# Designing a minibinder against a Pyrobaculum PaRep2b domain

A tyrosine on a loop of the target stands out at this binding site, next to a hydrophobic stretch of strand bordered by arginines and lysines. The target is a PaRep2b domain-containing protein from an unclassified Pyrobaculum, possibly just one domain of it, and the binder is a 91-residue miniprotein. All structures and effects described here come from computation, with no experiment behind them.

Target sequence: MVKVIGGGAEFDVDRGGKKLLRIKITAEVDGVKSDYTITYGRYGTNAALGFAVARADAPGGREADAERFAAVIKAIRGEEPRIRRKSEGAIELVYGRGHLDGFKRFAELADAIEKWLEETSSR

Starting binder sequence: MEKKVYILENNQDDLIAYAVLIDGEIYVELKDINDPDDEGDPIFKSDGSAEDFVKDFDNSPFFSFLIDDEHSEDEVKKRLKKAVEELQKLQ

In silico complex, binder last:
């Protein structure tokens, strides 16, 4: 059972000066309360991609953390991520522009997302 | 002279990826399929052999951006390696 508790967005800049958007969702999934952070970059007018990594130190390990992460975002947007399971054990989640547009329905995120999209539109 | 080699399109996320040679350095560049005037974004670089470049890219977040229903991990690696090798011949 997913309970979304809150959300926030934060701007960041990578080493090359690229403007990033960090989206944090605070949620409880089956009694596990945690923060779930997706880092978005913009790679063109229509191309925005978000990246997250499952945490090994989360309850149940990487696999359980990835399942909870996907469930939280699905509860907000209704779509699954692309998931990559690496041979050394890491689990990565990728979210697209559609997920980002869906996050605008979450009041705590909408203004930051719109500002970030506007500030990155001239790229 | 054109210093850019096509890698693939990810139509799920509207991305095209190239290997590019800029000032003696080889990068992976991402570009929007739907913006033909976009110069692209050289988001990743690595030194060393083509094998080292592929290994380093595999460990970056950007590798996962290129995997979709149309492109397996092995296919992406083969295409990237070939593209890097082509650019290295120009050096």
């Amino acid at each position: 059972m997913v309970k979304v508790i809150g959300g926030g967005a934060e701007f960041d800049v990578d080493r090359g000066g690229k403007k990033l958007l960090r989206i944090k969702i605070t949620a409880e999934v089956d009694g596990v309360k945690s923060d779930y952070t997706i880092t978005y970059g913009r790679y063109g007018t229509n191309a925005a991609l978000g990246f997250a990594v499952a945490r090994a130190d989360a309850p149940g390990g990487r696999e359980a953390d990835a399942e909870r992460f996907a469930a939280v975002i699905k509860a907000i947007r209704g779509e699954e991520p692309r998931i990559r399971r690496k041979s050394e054990g890491a689990i990565e989640l990728v979210y697209g522009r559609g997920h980002l547009d869906g996050f605008k329905r979450f009041a705590e995120l909408a203004d930051a997302i719109e500002k970030w999209l506007e500030e990155t539109s001239s790229r | 002279m054109e210093k850019k080699v096509y890698i693939l399109e990810n139509n799920q996320d509207d991305l095209i990826a190239y290997a590019v040679l800029i000032d003696g350095e080889i990068y992976v560049e991402l570009k929007d399929i739907n913006d033909p005037d976009d110069e692209g974004d050289p988001i990743f670089k690595s030194d060393g052999s083509a094998e080292d470049f592929v290994k380093d890219f595999d460990n970056s977040p950007f590798f996962s951006f290129l995997i979709d229903d149309e492109h397996s991990e092995d296919e992406v690696k083969k295409r990237l390696k070939k593209a890097v090798e082509e650019l290295q011949k120009l050096q």

That tyrosine is the target's Tyr43, and the hydrophobic patch beside it comprises Leu49, Phe51 and Val94. Every swap is made in the binder, and each mutant is built from the running best and compared with it.

## The hydrophobic patch and the adjoining loop

The first mutant combines F63M and F65Y, and predicted affinity rises. Both positions lie in the binder's second helix. Met63 rests against target Arg84, as the phenylalanine did. Tyr65 keeps the old ring's contacts with target Tyr43, Leu49, Phe51 and Val94, along with a backbone hydrogen bond to target Arg82. Binder Glu73 stops packing against target Arg84. These contacts do not explain the gain, and neither swap can be credited alone. Both are carried forward in the new running best.

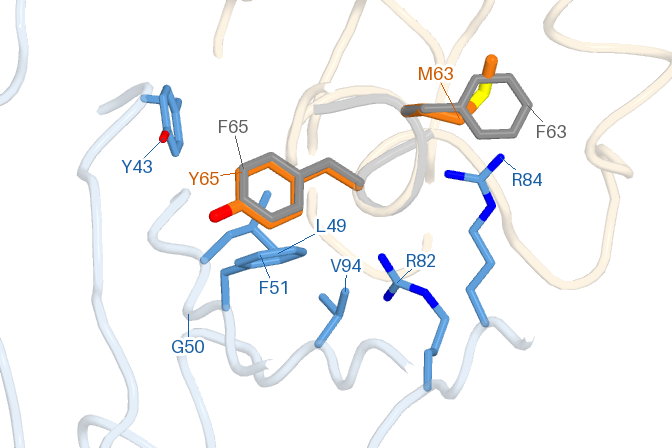
F65Y and F63M near target Tyr43, Leu49, Phe51, Arg84 and Val94, with old side chains gray, new ones orange and target residues blue. These views use one predicted model apiece and draw its polar contacts as dashes; the text follows the consensus of the predictions, so the two can differ.

With D32Y and E73D, predicted binding is far weaker. Binder Asp32, on the third strand, had hydrogen-bonded to the backbone of target Thr45 and Asn46, while Glu73, in the third helix, formed a salt bridge with target Arg84. The mutant has no reliable modelled pose. A small carboxylate may suit the loop's backbone better than a bulky ring does, though shortening the acid at 73 could also matter.

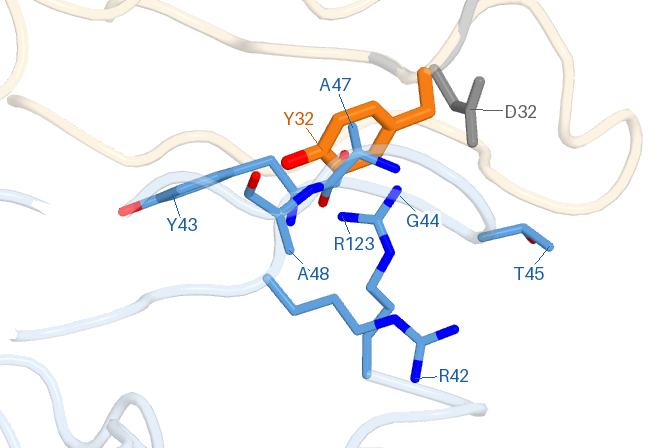
D32Y beside target Tyr43, Gly44, Thr45 and Ala47, with the mutant laid onto the earlier design's pose.

Pairing L15Y with D68I has a strongly negative predicted effect. Binder Leu15, on the second strand, had nestled against target Ala47 and Leu49, whereas the loop residue Asp68 only grazed target Arg82. No convincing complex emerges. Tyrosine may be too large for the leucine's space, but the two swaps cannot be separated.

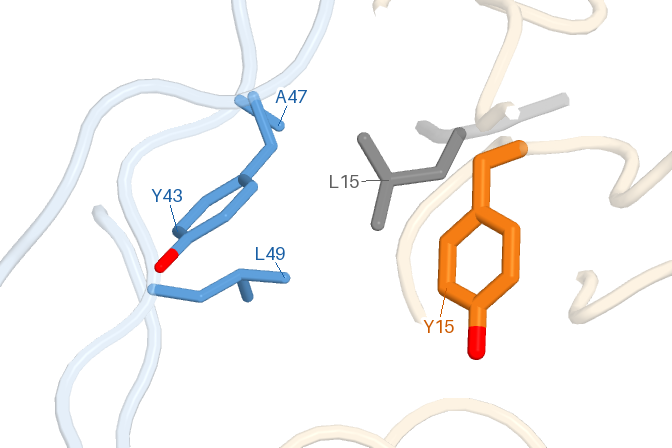
L15Y with target Tyr43, Ala47 and Leu49.

The mutant carrying N59L and Y65W is predicted to bind much worse. Leu59, in the binder's first helix, gains a backbone hydrogen bond to target Lys86. Trp65, however, loses target Phe51 and the backbone bond to target Arg82, and binder Phe62 leaves target Tyr43. The larger ring plausibly shifts the helix, and new contacts elsewhere do not appear to compensate.

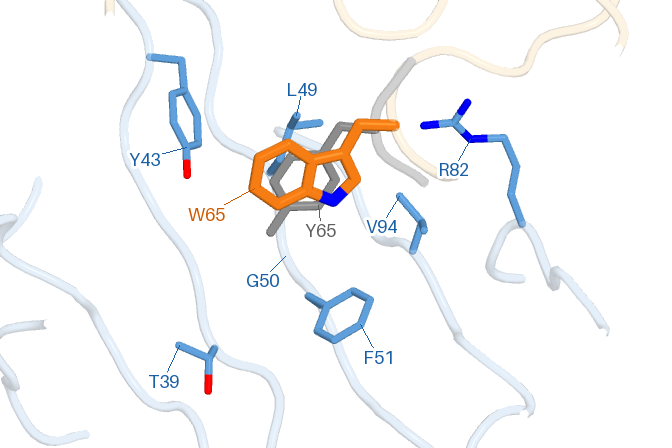
Y65W among target Tyr43, Leu49, Phe51, Arg82 and Val94.

## The charged rim

D13V and D14N together lower predicted affinity. In its binder loop, Val13 still touches target Leu49 but cannot make the aspartate's salt bridge with target Arg82. Binder Tyr65 also loses its backbone bond to that arginine. Position 14 only brushes target Asn46 and Ala47 before and after, so the lost salt bridge is the likelier cause.

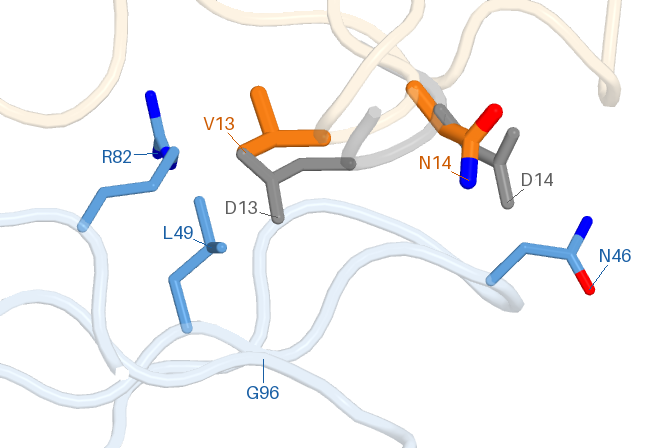
D13V and D14N near target Asn46, Leu49 and Arg82.

For D41I with Y65I, the predicted effect is strongly negative. Binder Asp41, on the fourth strand, gives up salt bridges with target Lys18 and Arg123 in exchange for packing against target Tyr43. Ile65 keeps target Tyr43 and Leu49 but loses Phe51, Val94 and the backbone bond to Arg82. Binder Leu15 also slips off target Leu49. Lost charge pairing and reduced hydrophobic coverage could both contribute.

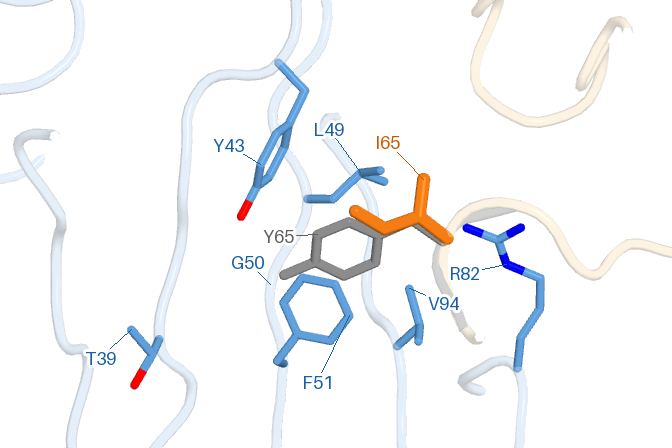
Y65I facing target Tyr43, Leu49, Phe51 and Val94.

Predicted affinity falls steeply when P61D is combined with Y65I. Asp61, in the binder's second helix, stays against target Phe51 and adds a salt bridge with target Lys86, but sits near the like charge of target Glu92. Ile65 reaches target Phe51 here, yet still misses Val94, and binder Asp32 loses part of its hold on the target's loop. A new salt bridge need not help when repulsion and poorer packing come with it.

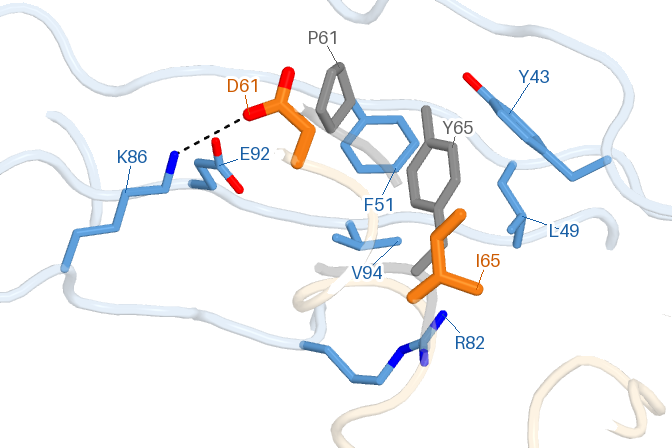
Y65I and P61D near target Tyr43, Phe51, Lys86, Glu92 and Val94.

## The polar contacts around the target's arginines and loop

The K31W and S64W mutant is predicted to bind far worse. Lys31, on the binder's third strand, had little contact with target Tyr43. Ser64, in the second helix, hydrogen-bonded to target Glu92 and, through the backbone, to target Arg82. The mutant cannot be placed with confidence. Tryptophan cannot reproduce a serine's compact hydroxyl contact and may crowd the target's strands.

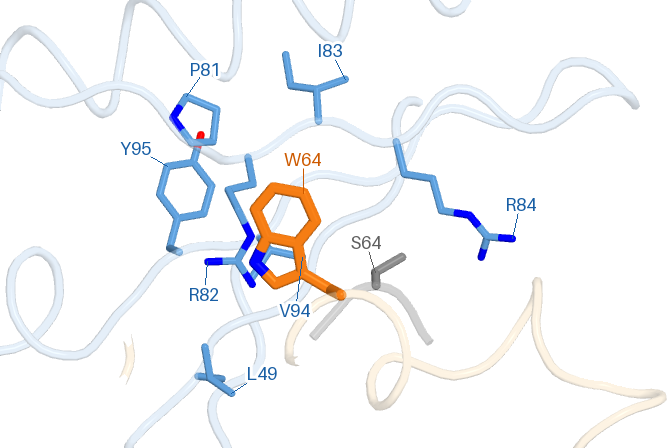
S64W near target Leu49, Arg82, Arg84 and Val94, with the mutant laid onto the earlier design's pose.

Introducing N59D and S64D makes predicted binding much weaker. Binder Asn59 had only skimmed target Lys86, while Ser64 bonded to target Glu92. Again there is no dependable pose. Aspartate is fairly small, but it would replace a hydrogen-bond donor with a negative charge facing another carboxylate, a plausible source of repulsion.

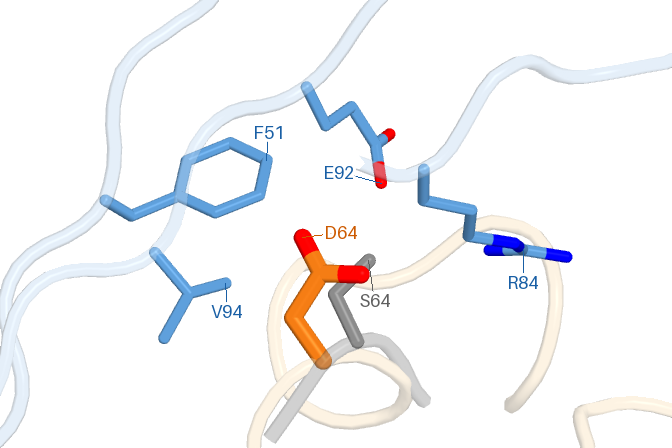
S64D near target Phe51, Arg84, Glu92 and Val94, with the mutant laid onto the earlier design's pose.

Next come D13V and E73R, and predicted affinity drops sharply. The swaps remove the binder acids that paired with target Arg82 and Arg84, and the complex is no longer modelled reliably. The earlier D13V mutant kept its pose, which suggests that the positive charge at 73, near target Arg84, adds to the damage.

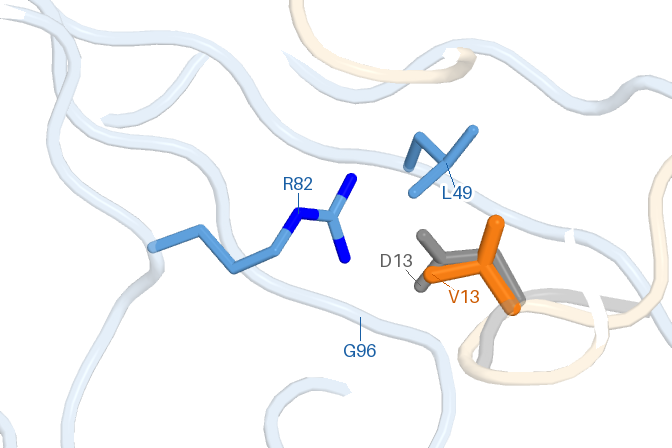
D13V near target Leu49, Arg82 and Gly96, with the mutant laid onto the earlier design's pose.

D35T with S64V has a large negative predicted effect. The binder's loop residue Asp35 had hydrogen-bonded to target Thr45, and Ser64 to target Glu92. No trustworthy pose remains. Valine lacks a hydroxyl, and its branching suits helices poorly, so size alone may not be the issue at 64. The share due to D35T is unknown.

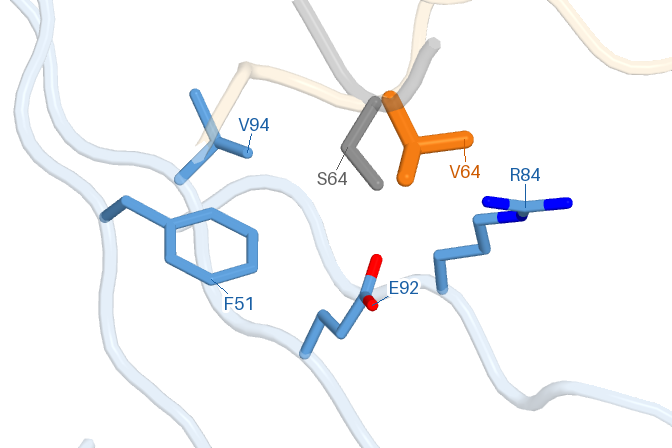
S64V near target Phe51, Arg84, Glu92 and Val94, with the mutant laid onto the earlier design's pose.

## The strands facing the target's tyrosine loop

Combining L30V and Y65I gives far weaker predicted binding. Val30, on the binder's third strand, preserves the leucine's contact with target Tyr43. Ile65 loses target Phe51, Val94 and the backbone bond to Arg82, and binder Leu15 leaves target Leu49. Position 65 is the likelier cause, since isoleucine seems too short to span the patch as an aromatic ring does.

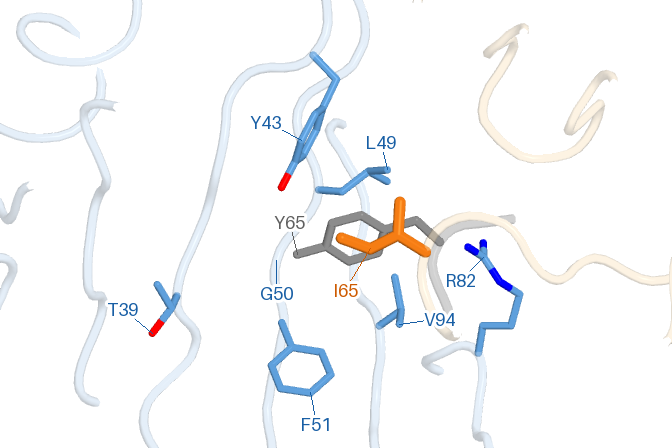
Y65I with target Tyr43, Leu49, Phe51, Arg82 and Val94.

A mutant with D14N and D32R is predicted to bind much worse. Binder Asp14 hardly met the target, whereas Asp32 packed against the target's loop and bonded to its backbone at Thr45 and Asn46. The placement of the mutant is uncertain. D14N appeared earlier without loss of the pose, so suspicion falls on Arg32, which is long and cannot accept hydrogen bonds as a carboxylate does.

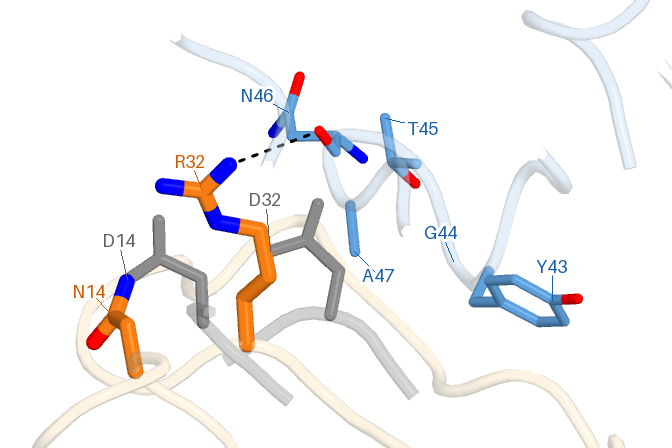
D32R and D14N beside target Tyr43, Gly44, Thr45, Asn46 and Ala47.

With P42R and I43V, predicted binding is stronger. Both lie on the binder's fourth strand. Position 42 has no lasting target contact before or after, and binder Val43 leans on target Tyr43 as the isoleucine did. Binder Met63 loses its contact with target Arg84. The contacts leave the gain unexplained, although replacing a proline might let the strand form more regularly. This mutant becomes the running best, and both swaps are kept.

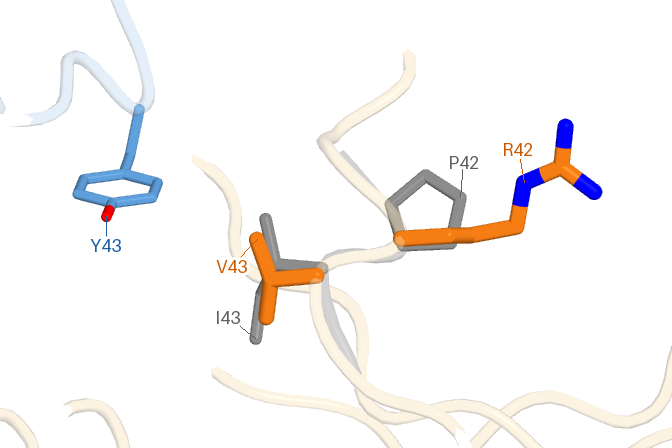
I43V and P42R with target Tyr43.

L30E and D38R together send predicted affinity far down. Binder Glu30 gives up the leucine's packing on target Tyr43 and only grazes target Gly44. Arg38, in a binder loop, loses the aspartate's salt bridge with target Arg123 and finds no stable partner. Binder Leu15 also leaves target Ala47, and Tyr65 loses its backbone bond to target Arg82. Each new charge seems mismatched, one to an aromatic surface and the other to a positive residue.

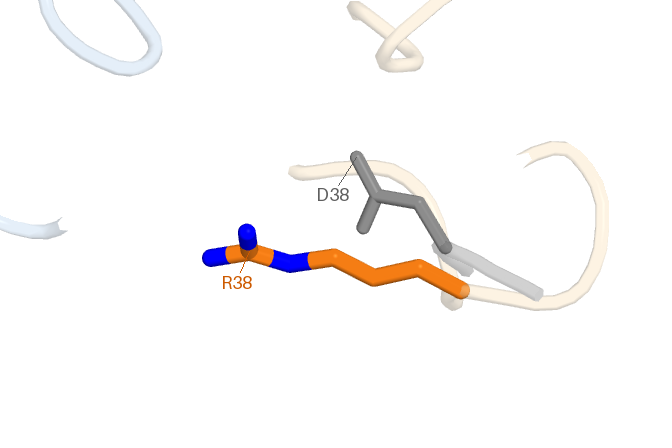
D38R, with the old binder laid onto the new pose and no target residue close enough to be drawn.

## The second helix against the target's strands

The predicted effect of S64E with Y65I is strongly negative. In the running best, Ser64 hydrogen-bonds to target Arg84 as well as Glu92, and Tyr65 covers the hydrophobic patch. The mutant has no credible pose, whereas the other Y65I mutants kept one. That points to an added cost from Glu64, perhaps through its length and its repulsion of target Glu92.

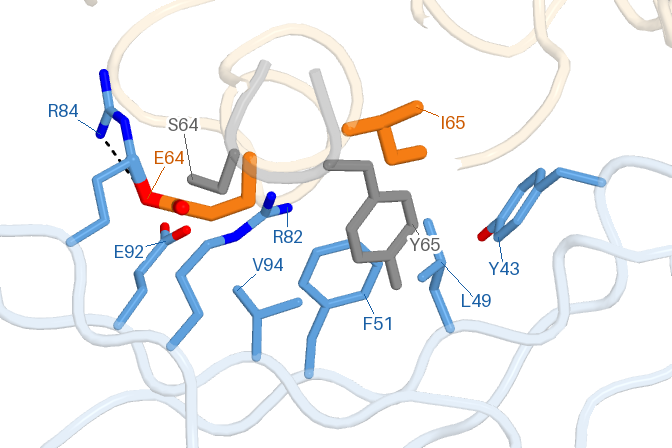
S64E and Y65I near target Tyr43, Phe51, Arg84, Glu92 and Val94.

The D38E and Y65W mutant is predicted to bind worse. Binder Glu38 keeps the negative charge but loses the salt bridge with target Arg123, suggesting that geometry matters too. Trp65 touches the whole hydrophobic patch this time. As in the earlier Y65W mutant, however, the backbone bond to target Arg82 disappears and binder Phe62 leaves target Tyr43, so the larger ring may be displacing the helix.

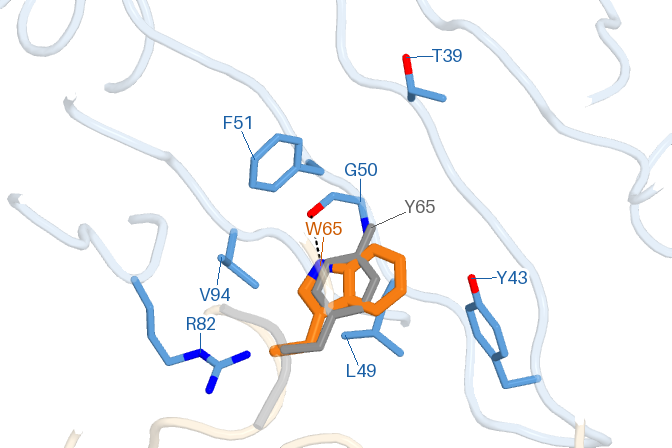
Y65W against target Tyr43, Leu49, Phe51, Arg82 and Val94.

## What this target wants from a binder

The best design overall carries P42R, I43V, F63M and F65Y. It is predicted to bind better than the starting design, and its interface is modelled with confidence.

Final binder sequence: MEKKVYILENNQDDLIAYAVLIDGEIYVELKDINDPDDEGDRVFKSDGSAEDFVKDFDNSPFMSYLIDDEHSEDEVKKRLKKAVEELQKLQ

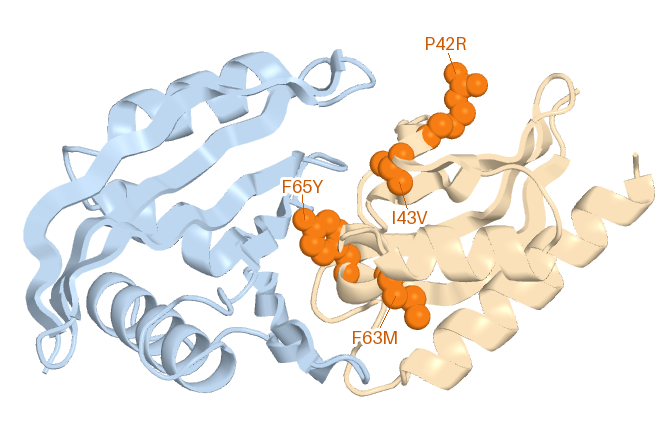
The whole final complex, with the target pale blue, the binder pale orange and the side chains that differ from the start as orange spheres.

Because swaps come in pairs, preferences at single positions are inferences. The predictions favor a single aromatic ring at binder position 65, tyrosine in the best design, spanning target Tyr43, Leu49, Phe51 and Val94. Around it, binder Leu15, Leu30, Val43 and Phe62 give target Tyr43 a hydrophobic surround, and Pro61 meets target Phe51.

They also favor small polar side chains where the binder hydrogen-bonds closely: Ser64 against target Arg84 and Glu92, and Asp32 against the backbone of the target's loop, with Asp35 beside target Thr45. At the rim they favor acids, with binder Asp13 facing target Arg82, Asp38 and Asp41 facing target Arg123, Asp41 also reaching target Lys18, and Asp58 and Glu73 facing target Arg84.

The modelled results argue against isoleucine or tryptophan at binder position 65, replacing Ser64, bulky residues at 15 or 32, and a charge at 30. They also argue against removing or reversing the rim's negative charges, and even exchanging aspartate and glutamate there calls for caution.